Client: The target is a bacterial protein with a glyoxalase/fosfomycin resistance/dioxygenase domain.

Its sequence: MPQPIAYLSFNGNCADAMKFYERALGGKLELMMTFGDSPMCAQMPKESLSLIAHARLALEGGDSMGALYAGDCPPSMPYEGIKGVSLTLNYDTVEQAERVFDALADGGTVTMPMQPAFWAKTWGMLVDRFGTPWIVNGENLPI

The starting minibinder: SERDELVREFERMYRAFLRYIERNNLDPNDPAFRRAYRRMHRDRKAFFVALDQVNLRERRRRRR

What is the site like?

Consultant: It spans target strands bearing Tyr7, Met33, His54, Arg56 and Tyr69, and neighbouring loops and helices bearing Phe35, Pro39, Met40, Gln43, Pro74 and Met77. The binder lays its second helix across this surface, with its first helix alongside. All the structures and outcomes here are computed predictions of the interface, not measurements.

Client: What does changing the binder's arginine 44 to glutamine do?

Consultant: The variant comes out ahead in the prediction and becomes the reference, the design to beat. Arg44, on the second helix, lies against the target's Phe35, Met40 and Pro74, whereas glutamine keeps only Phe35. A smaller, neutral side chain may suit these nonpolar surroundings better than a charged one.

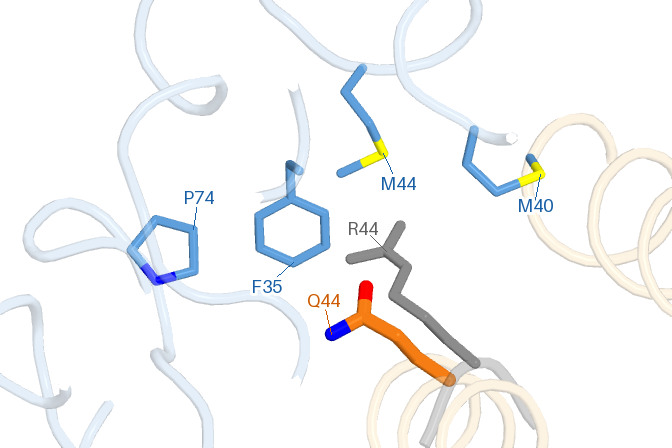
Arginine 44 to glutamine near the target's Phe35, Met40 and Pro74, with the old side chain gray, the new one orange and target residues blue. These views use one predicted model apiece and draw its polar contacts as dashes; a bond that most other predictions lack is treated as absent in the text.

Client: And tyrosine 37 to phenylalanine, histidine 41 to phenylalanine and phenylalanine 48 to leucine, together?

Consultant: The modelled interface improves, so this is the new reference. The binder repositions, and Phe37 meets the target's Met40, Gln43, Met44 and Pro74, where tyrosine rested on Met77. Phe41 covers the target's Phe35, Pro74 and Met77, where histidine only grazed Asp72. Leu48 keeps the target's Met33, Ala53 and His54 but releases Phe35 and Ser38. Nonpolar rings plausibly suit this methionine-rich patch, though no single substitution can take the credit.

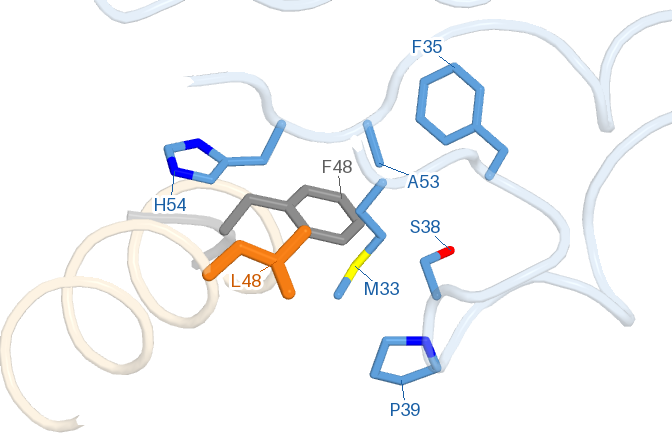
Phenylalanine 48 to leucine, with the target's Met33, Phe35, Ala53 and His54.

Client: What about phenylalanine 17 to tyrosine, aspartate 52 to arginine and leucine 56 to phenylalanine?

Consultant: That is a large predicted loss, with no reliable placement of the binder. In the reference, Phe17 touches the target's Gln43 and Leu56 its Arg56. Asp52 hydrogen-bonds to the target's His54 and forms a salt bridge with Arg56, so reversing its charge is my main suspect.

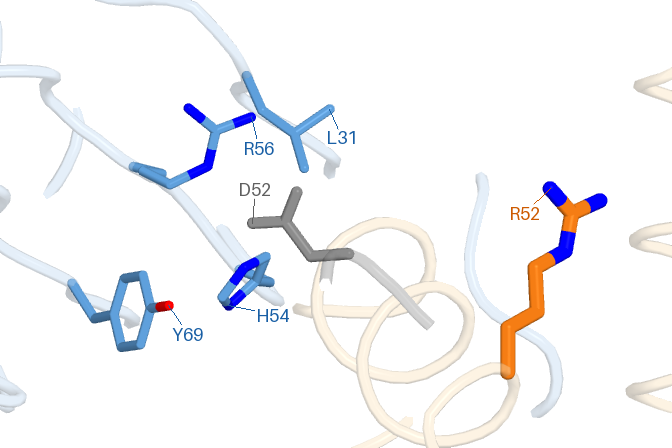
Aspartate 52 to arginine, overlaid on the earlier pose, near the target's His54 and Arg56.

Client: Suppose we change phenylalanine 37 to proline, leucine 48 to methionine and aspartate 52 to alanine.

Consultant: The variant falls far behind in the prediction, and its position on the target is uncertain. Proline removes the ring lying on the target's Met40 and Met44 and tends to disrupt helices, while alanine cannot form a salt bridge. Either could be responsible, and the effect of Met48 cannot be separated.

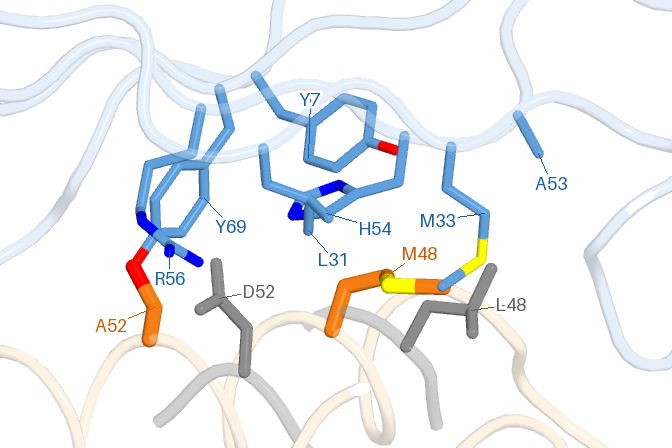
Leucine 48 to methionine and aspartate 52 to alanine, with the target's Met33, His54 and Arg56.

Client: How do glutamine 44 to leucine, leucine 48 to tyrosine and glutamine 53 to asparagine fare?

Consultant: The modelled interface deteriorates sharply. In the current reference, Gln44 hydrogen-bonds to the target's Ser38 and Met40 backbone; leucine cannot, and touches Phe35 instead. The shorter Asn53 loses the hydrogen bond to the target's Tyr69. Tyr48 adds contact with the target's Phe35 and its own bond to Ser38, apparently without making up the difference.

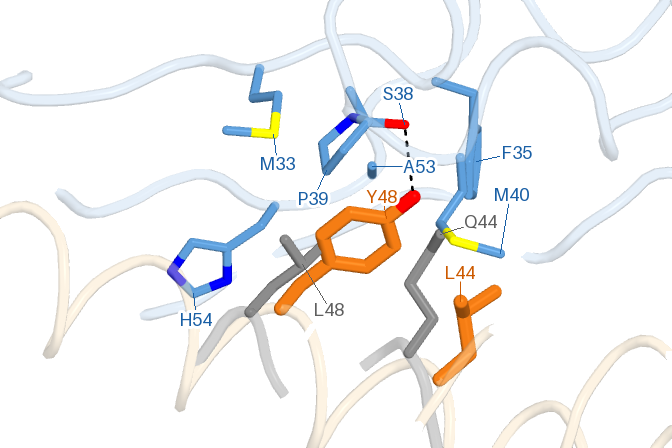
Leucine 48 to tyrosine and glutamine 44 to leucine, with the target's Phe35, Ser38 and Met40.

Client: Take phenylalanine 33 to tyrosine, arginine 38 to alanine and lysine 45 to arginine.

Consultant: These give a predicted gain and are carried forward as the reference. Lys45 simply rests on the target's Tyr7. Arginine keeps that contact and hydrogen-bonds to the target's Tyr7, Ser9 and Asp72 backbone, as its branched, donor-rich tip allows. Position 33 still skims the target's Gln43, position 38 still touches Met77, and the binder's Tyr14 gains a hydrogen bond to Gln43. Arg45 is the likeliest contributor, but it is not tested alone.

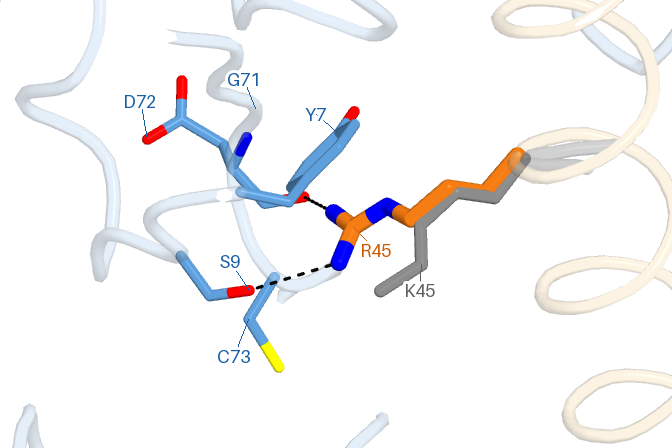
Lysine 45 to arginine, with the target's Tyr7, Ser9 and Asp72.

Client: What happens with glutamate 22 to alanine, methionine 40 to glutamine and leucine 51 to tyrosine?

Consultant: This one comes out well behind in the prediction. Position 22 stays clear of the target, and the binder's Gln40 gives up methionine's contact with the target's Met40. Tyr51 reaches the target's Met33 and Pro39, which leucine does not, while the binder's Tyr14 loses its hold on Pro39, Met40 and Gln43. The added bulk may disturb how the first helix sits.

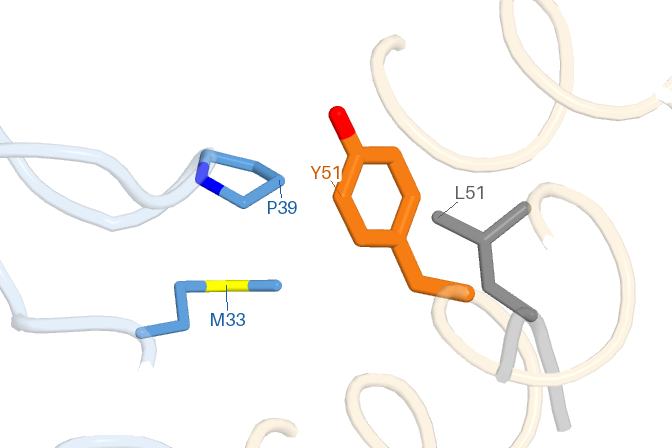
Leucine 51 to tyrosine beside the target's Met33 and Pro39.

Client: And arginine 34 to glutamate by itself?

Consultant: It is a predicted loss. Arg34 has no persistent partner on the target, and glutamate only brushes the target's Ser76 and Pro78. The contacts do not explain this result.

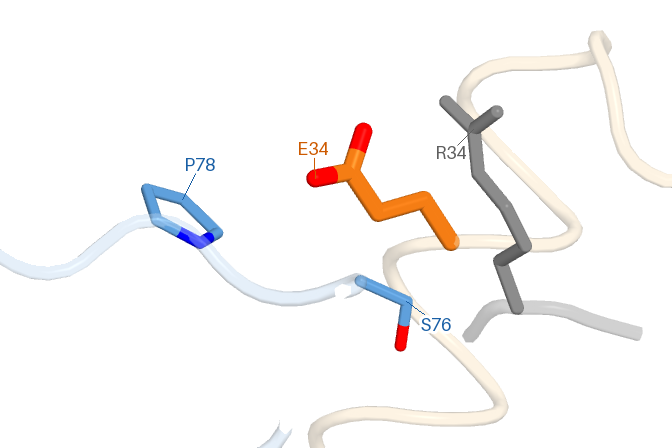
Arginine 34 to glutamate near the target's Ser76 and Pro78.

Client: What of phenylalanine 37 to lysine, leucine 48 to phenylalanine and arginine 59 to glutamine?

Consultant: The modelled interface deteriorates badly. Lys37 hydrogen-bonds to the target's Ser76 and keeps Met77, but leaves Met40, Gln43, Met44 and Pro74. Phe48 spreads onto the target's Phe35, Ser38 and Met40, and the binder moves. Gln59 removes a positive charge near the target's Arg56, which should be favorable, so I suspect the other two.

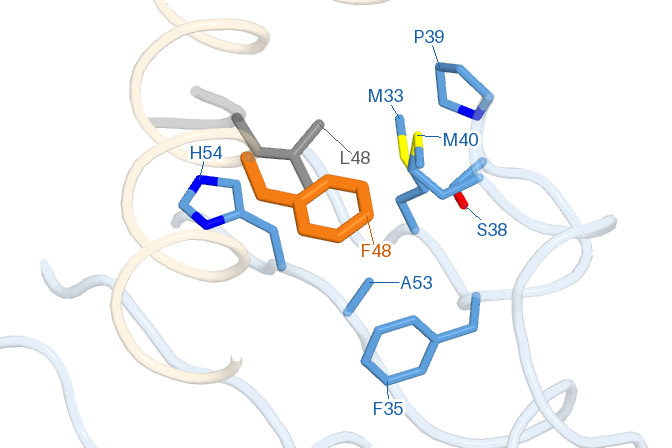
Leucine 48 to phenylalanine, with the target's Met33, Phe35, Ser38 and Met40.

Client: How about aspartate 27 to glutamate, methionine 40 to glutamine and aspartate 43 to isoleucine?

Consultant: The prediction is essentially level, and the reference stays. Binder positions 27, in a loop, and 43, on the second helix, remain out of contact. Here Gln40 keeps methionine's contact with the target's Met40, suggesting that glutamine can stand in.

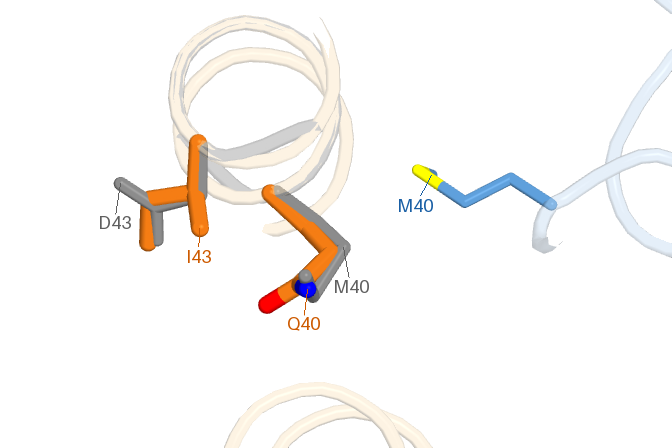
Methionine 40 to glutamine and aspartate 43 to isoleucine, with the target's Met40.

Client: What does glutamate 22 to alanine do alone?

Consultant: The modelled interface hardly changes. Neither side chain at this first-helix position engages the target. With Gln40 also appearing tolerable, Tyr51 becomes the likeliest cause of the loss when those three were combined.

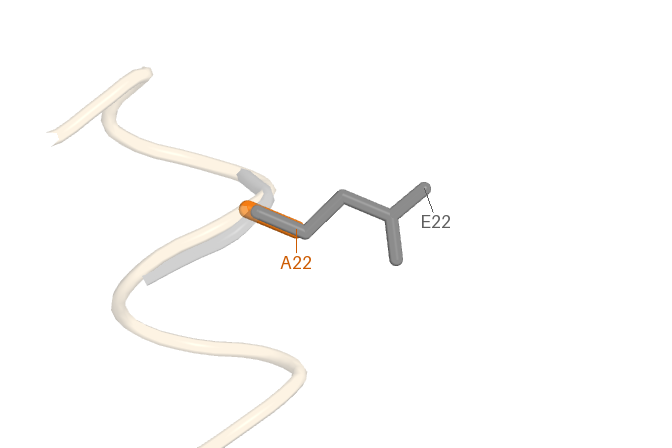
Glutamate 22 to alanine, with no target residue close enough to draw.

Client: Consider leucine 18 to phenylalanine, tyrosine 33 to glutamate and alanine 38 to isoleucine.

Consultant: Together they bring a large predicted loss. Phe18 presses on the target's Gln43, which leucine only grazes, Glu33 loses its light touch there, and Ile38 meets the target's Met77 as alanine does. The binder's Tyr14 loses its bond to Gln43 and its contact with Pro39, and Phe17 also leaves Gln43. Crowding around that target glutamine is one possible reading.

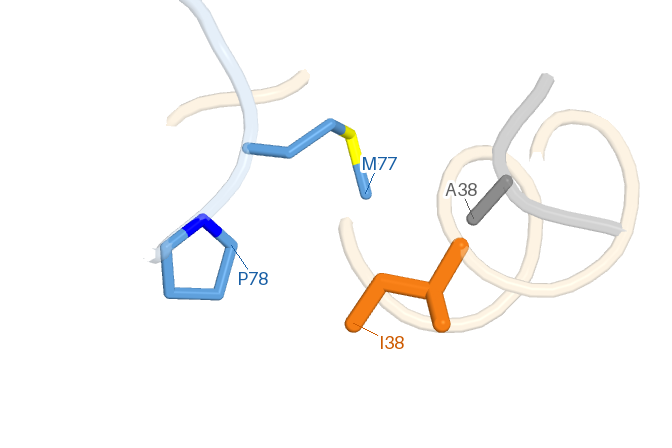
Alanine 38 to isoleucine beside the target's Met77 and Pro78.

Client: And valine 49 to methionine, aspartate 52 to valine and arginine 60 to tyrosine?

Consultant: The variant lands far behind in the prediction, without a trustworthy binding arrangement. In the reference, Val49 fits against the target's Tyr7 and Tyr69, and Arg60 hardly reaches Met65. Methionine may be too long at 49, and valine at 52 can neither hydrogen-bond to the target's His54 nor pair with Arg56.

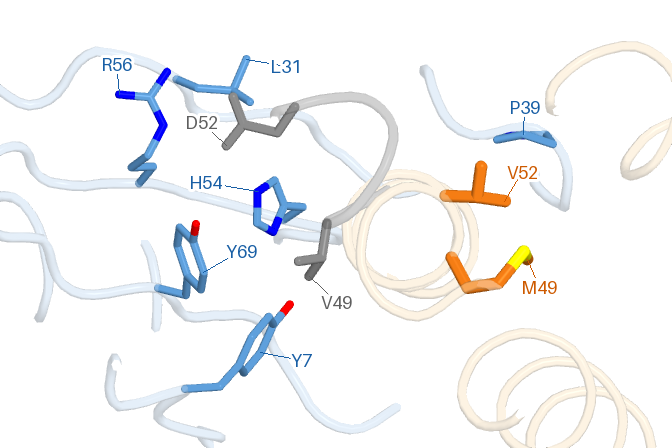
Aspartate 52 to valine and valine 49 to methionine, overlaid on the earlier pose, with the target's Tyr7, His54, Arg56 and Tyr69.

Client: What if the only substitution is aspartate 52 to arginine?

Consultant: The predicted loss is large, and again no dependable pose emerges. This isolates position 52. Aspartate nestles against the target's Leu31, His54 and Arg56; arginine presumably fails because it removes the salt bridge and brings a long, positive side chain up to another arginine.

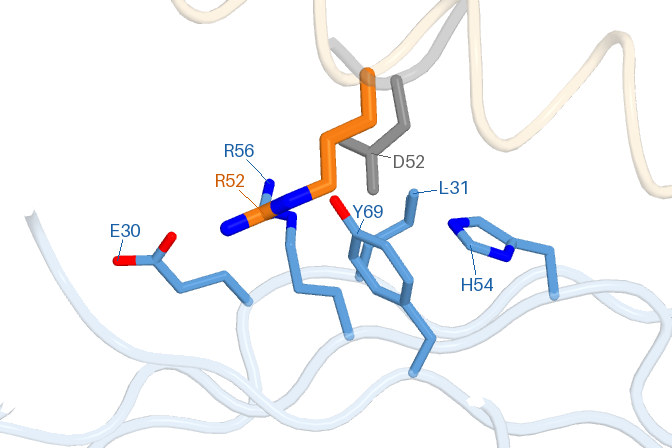
Aspartate 52 to arginine, overlaid on the earlier pose, near the target's Leu31, His54 and Arg56.

Client: Does valine 7 to threonine matter?

Consultant: It makes no appreciable difference in the prediction. Val7 touches the target's Pro39 in the starting design, but in the reference it has no lasting contact, and neither does the similarly sized threonine.

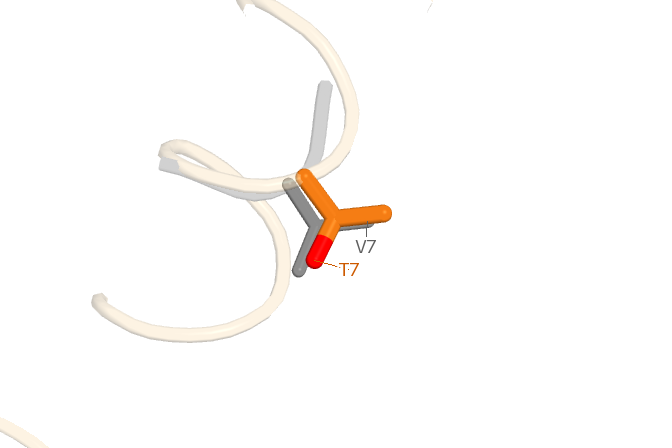
Valine 7 to threonine, with no target residue within drawing range.

Client: What about phenylalanine 41 to glutamine, glutamine 44 to methionine and arginine 60 to tyrosine?

Consultant: The modelled interface deteriorates greatly. Gln41 only skims the target's Pro74, where the ring covers Phe35, Pro74 and Met77. The binder's Met44 touches the target's Phe35 and Met40 but loses glutamine's hydrogen bonds, and Tyr60 finds no partner. Polar and nonpolar side chains seem to have traded places unfavorably, though their shares are unknown.

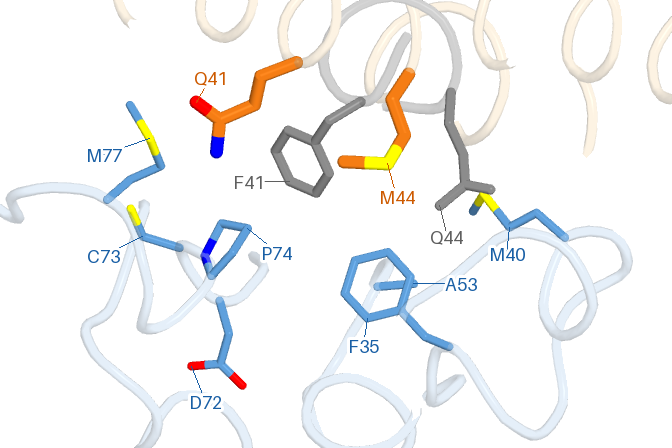
Glutamine 44 to methionine and phenylalanine 41 to glutamine, with the target's Phe35, Met40, Pro74 and Met77.

Client: And phenylalanine 37 to tyrosine, aspartate 52 to asparagine and glutamine 53 to alanine?

Consultant: The prediction puts this far behind and cannot place the binder with confidence. Asparagine keeps aspartate's shape but lacks the charge that pairs with the target's Arg56. Alanine cannot hydrogen-bond to the target's Tyr69, and Tyr37 adds a hydroxyl near a largely nonpolar patch. The lost charge is a plausible cause, but is not isolated.

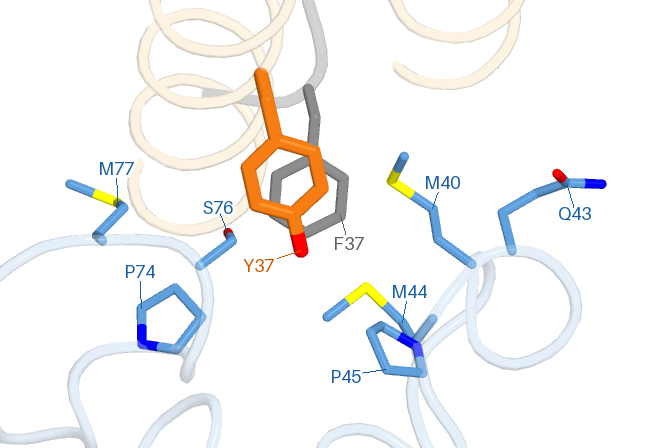
Phenylalanine 37 to tyrosine, with the target's Met40, Gln43, Met44, Pro74 and Met77.

Client: What comes of arginine 64 to glutamine?

Consultant: The variant is about even with the reference in the prediction. This is the binder's C-terminal residue, and neither side chain settles against the target.

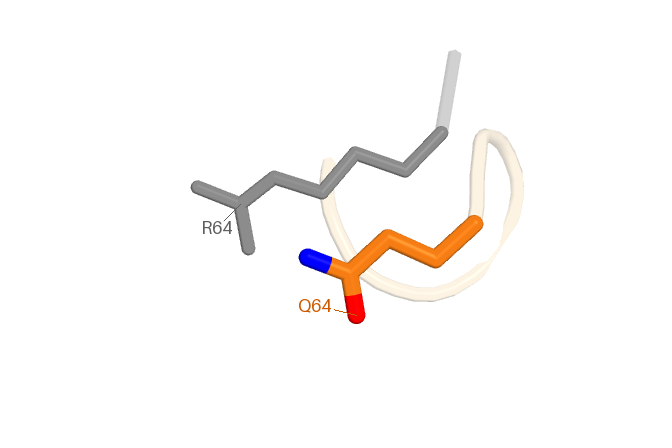
Arginine 64 to glutamine, with no target residue near enough to show.

Client: How do phenylalanine 37 to threonine, methionine 40 to tyrosine and arginine 60 to phenylalanine compare?

Consultant: They amount to a large predicted loss. Thr37 retains only the target's Met77 from the broad patch under phenylalanine. Tyr40 trades contact with the target's Met40 for a hydrogen bond to Gln43, and Phe60 has no stable contact. The binder's Phe10 and Tyr14 both leave the target's Pro39. Threonine is probably too small to replace the ring, though the other substitutions may contribute.

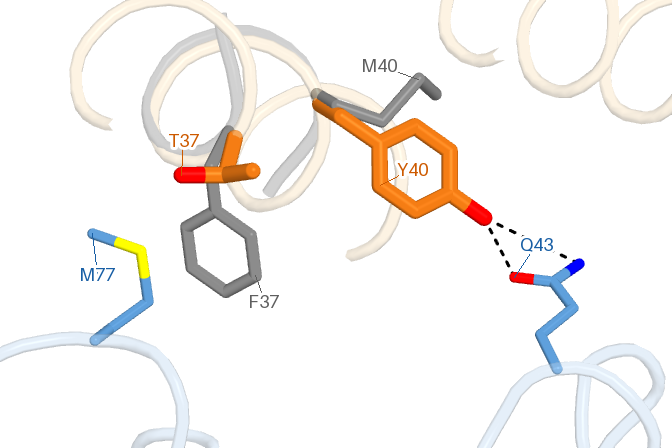
Phenylalanine 37 to threonine and methionine 40 to tyrosine, with the old binder overlaid on the new pose, near the target's Gln43 and Met77.

Client: Which design is best overall?

Consultant: The one combining Tyr33, Phe37, Ala38, Phe41, Gln44, Arg45 and Leu48. It comes out far ahead of the start in the prediction, with a confidently modelled interface.

Its sequence: SERDELVREFERMYRAFLRYIERNNLDPNDPAYRRAFARMFRDQRAFLVALDQVNLRERRRRRR

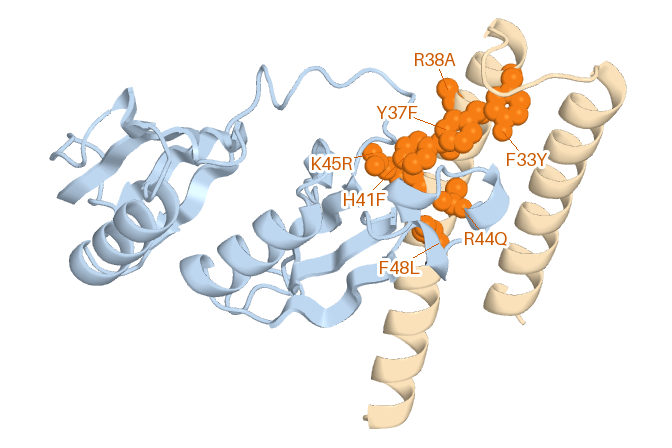
The whole final complex, with the target pale blue, the binder pale orange and side chains that differ from the start as orange spheres.

Client: So what does this target want from a binder?

Consultant: The predictions favor a helix that matches polar and nonpolar patches in turn. The clearest case is Asp52, facing the target's His54 and Arg56: every variant replacing it loses a reliable pose, although only arginine is tested alone.

Other preferences rest mostly on combined substitutions. They favor phenylalanines at binder positions 37 and 41 over the target's Phe35, methionines and Pro74, and compact nonpolar Leu48 and Val49 against its strands. They favor hydrogen-bonding side chains at 44, 45 and 53: glutamine for the target's Ser38 and Met40 backbone, arginine for Tyr7, Ser9 and the Asp72 backbone, and glutamine for Tyr69. On the first helix, Phe10, Tyr14 and Phe17 cover the target's Pro39 to Gln43 stretch.

Binder positions 7, 22 and 64 tolerate the substitutions tried. The predictions argue against positive charge at 52 and glutamate at 34 and, less directly, against giving up phenylalanine at 37 or 41, nonpolar residues at 44, and bulky rings at 48 or 51.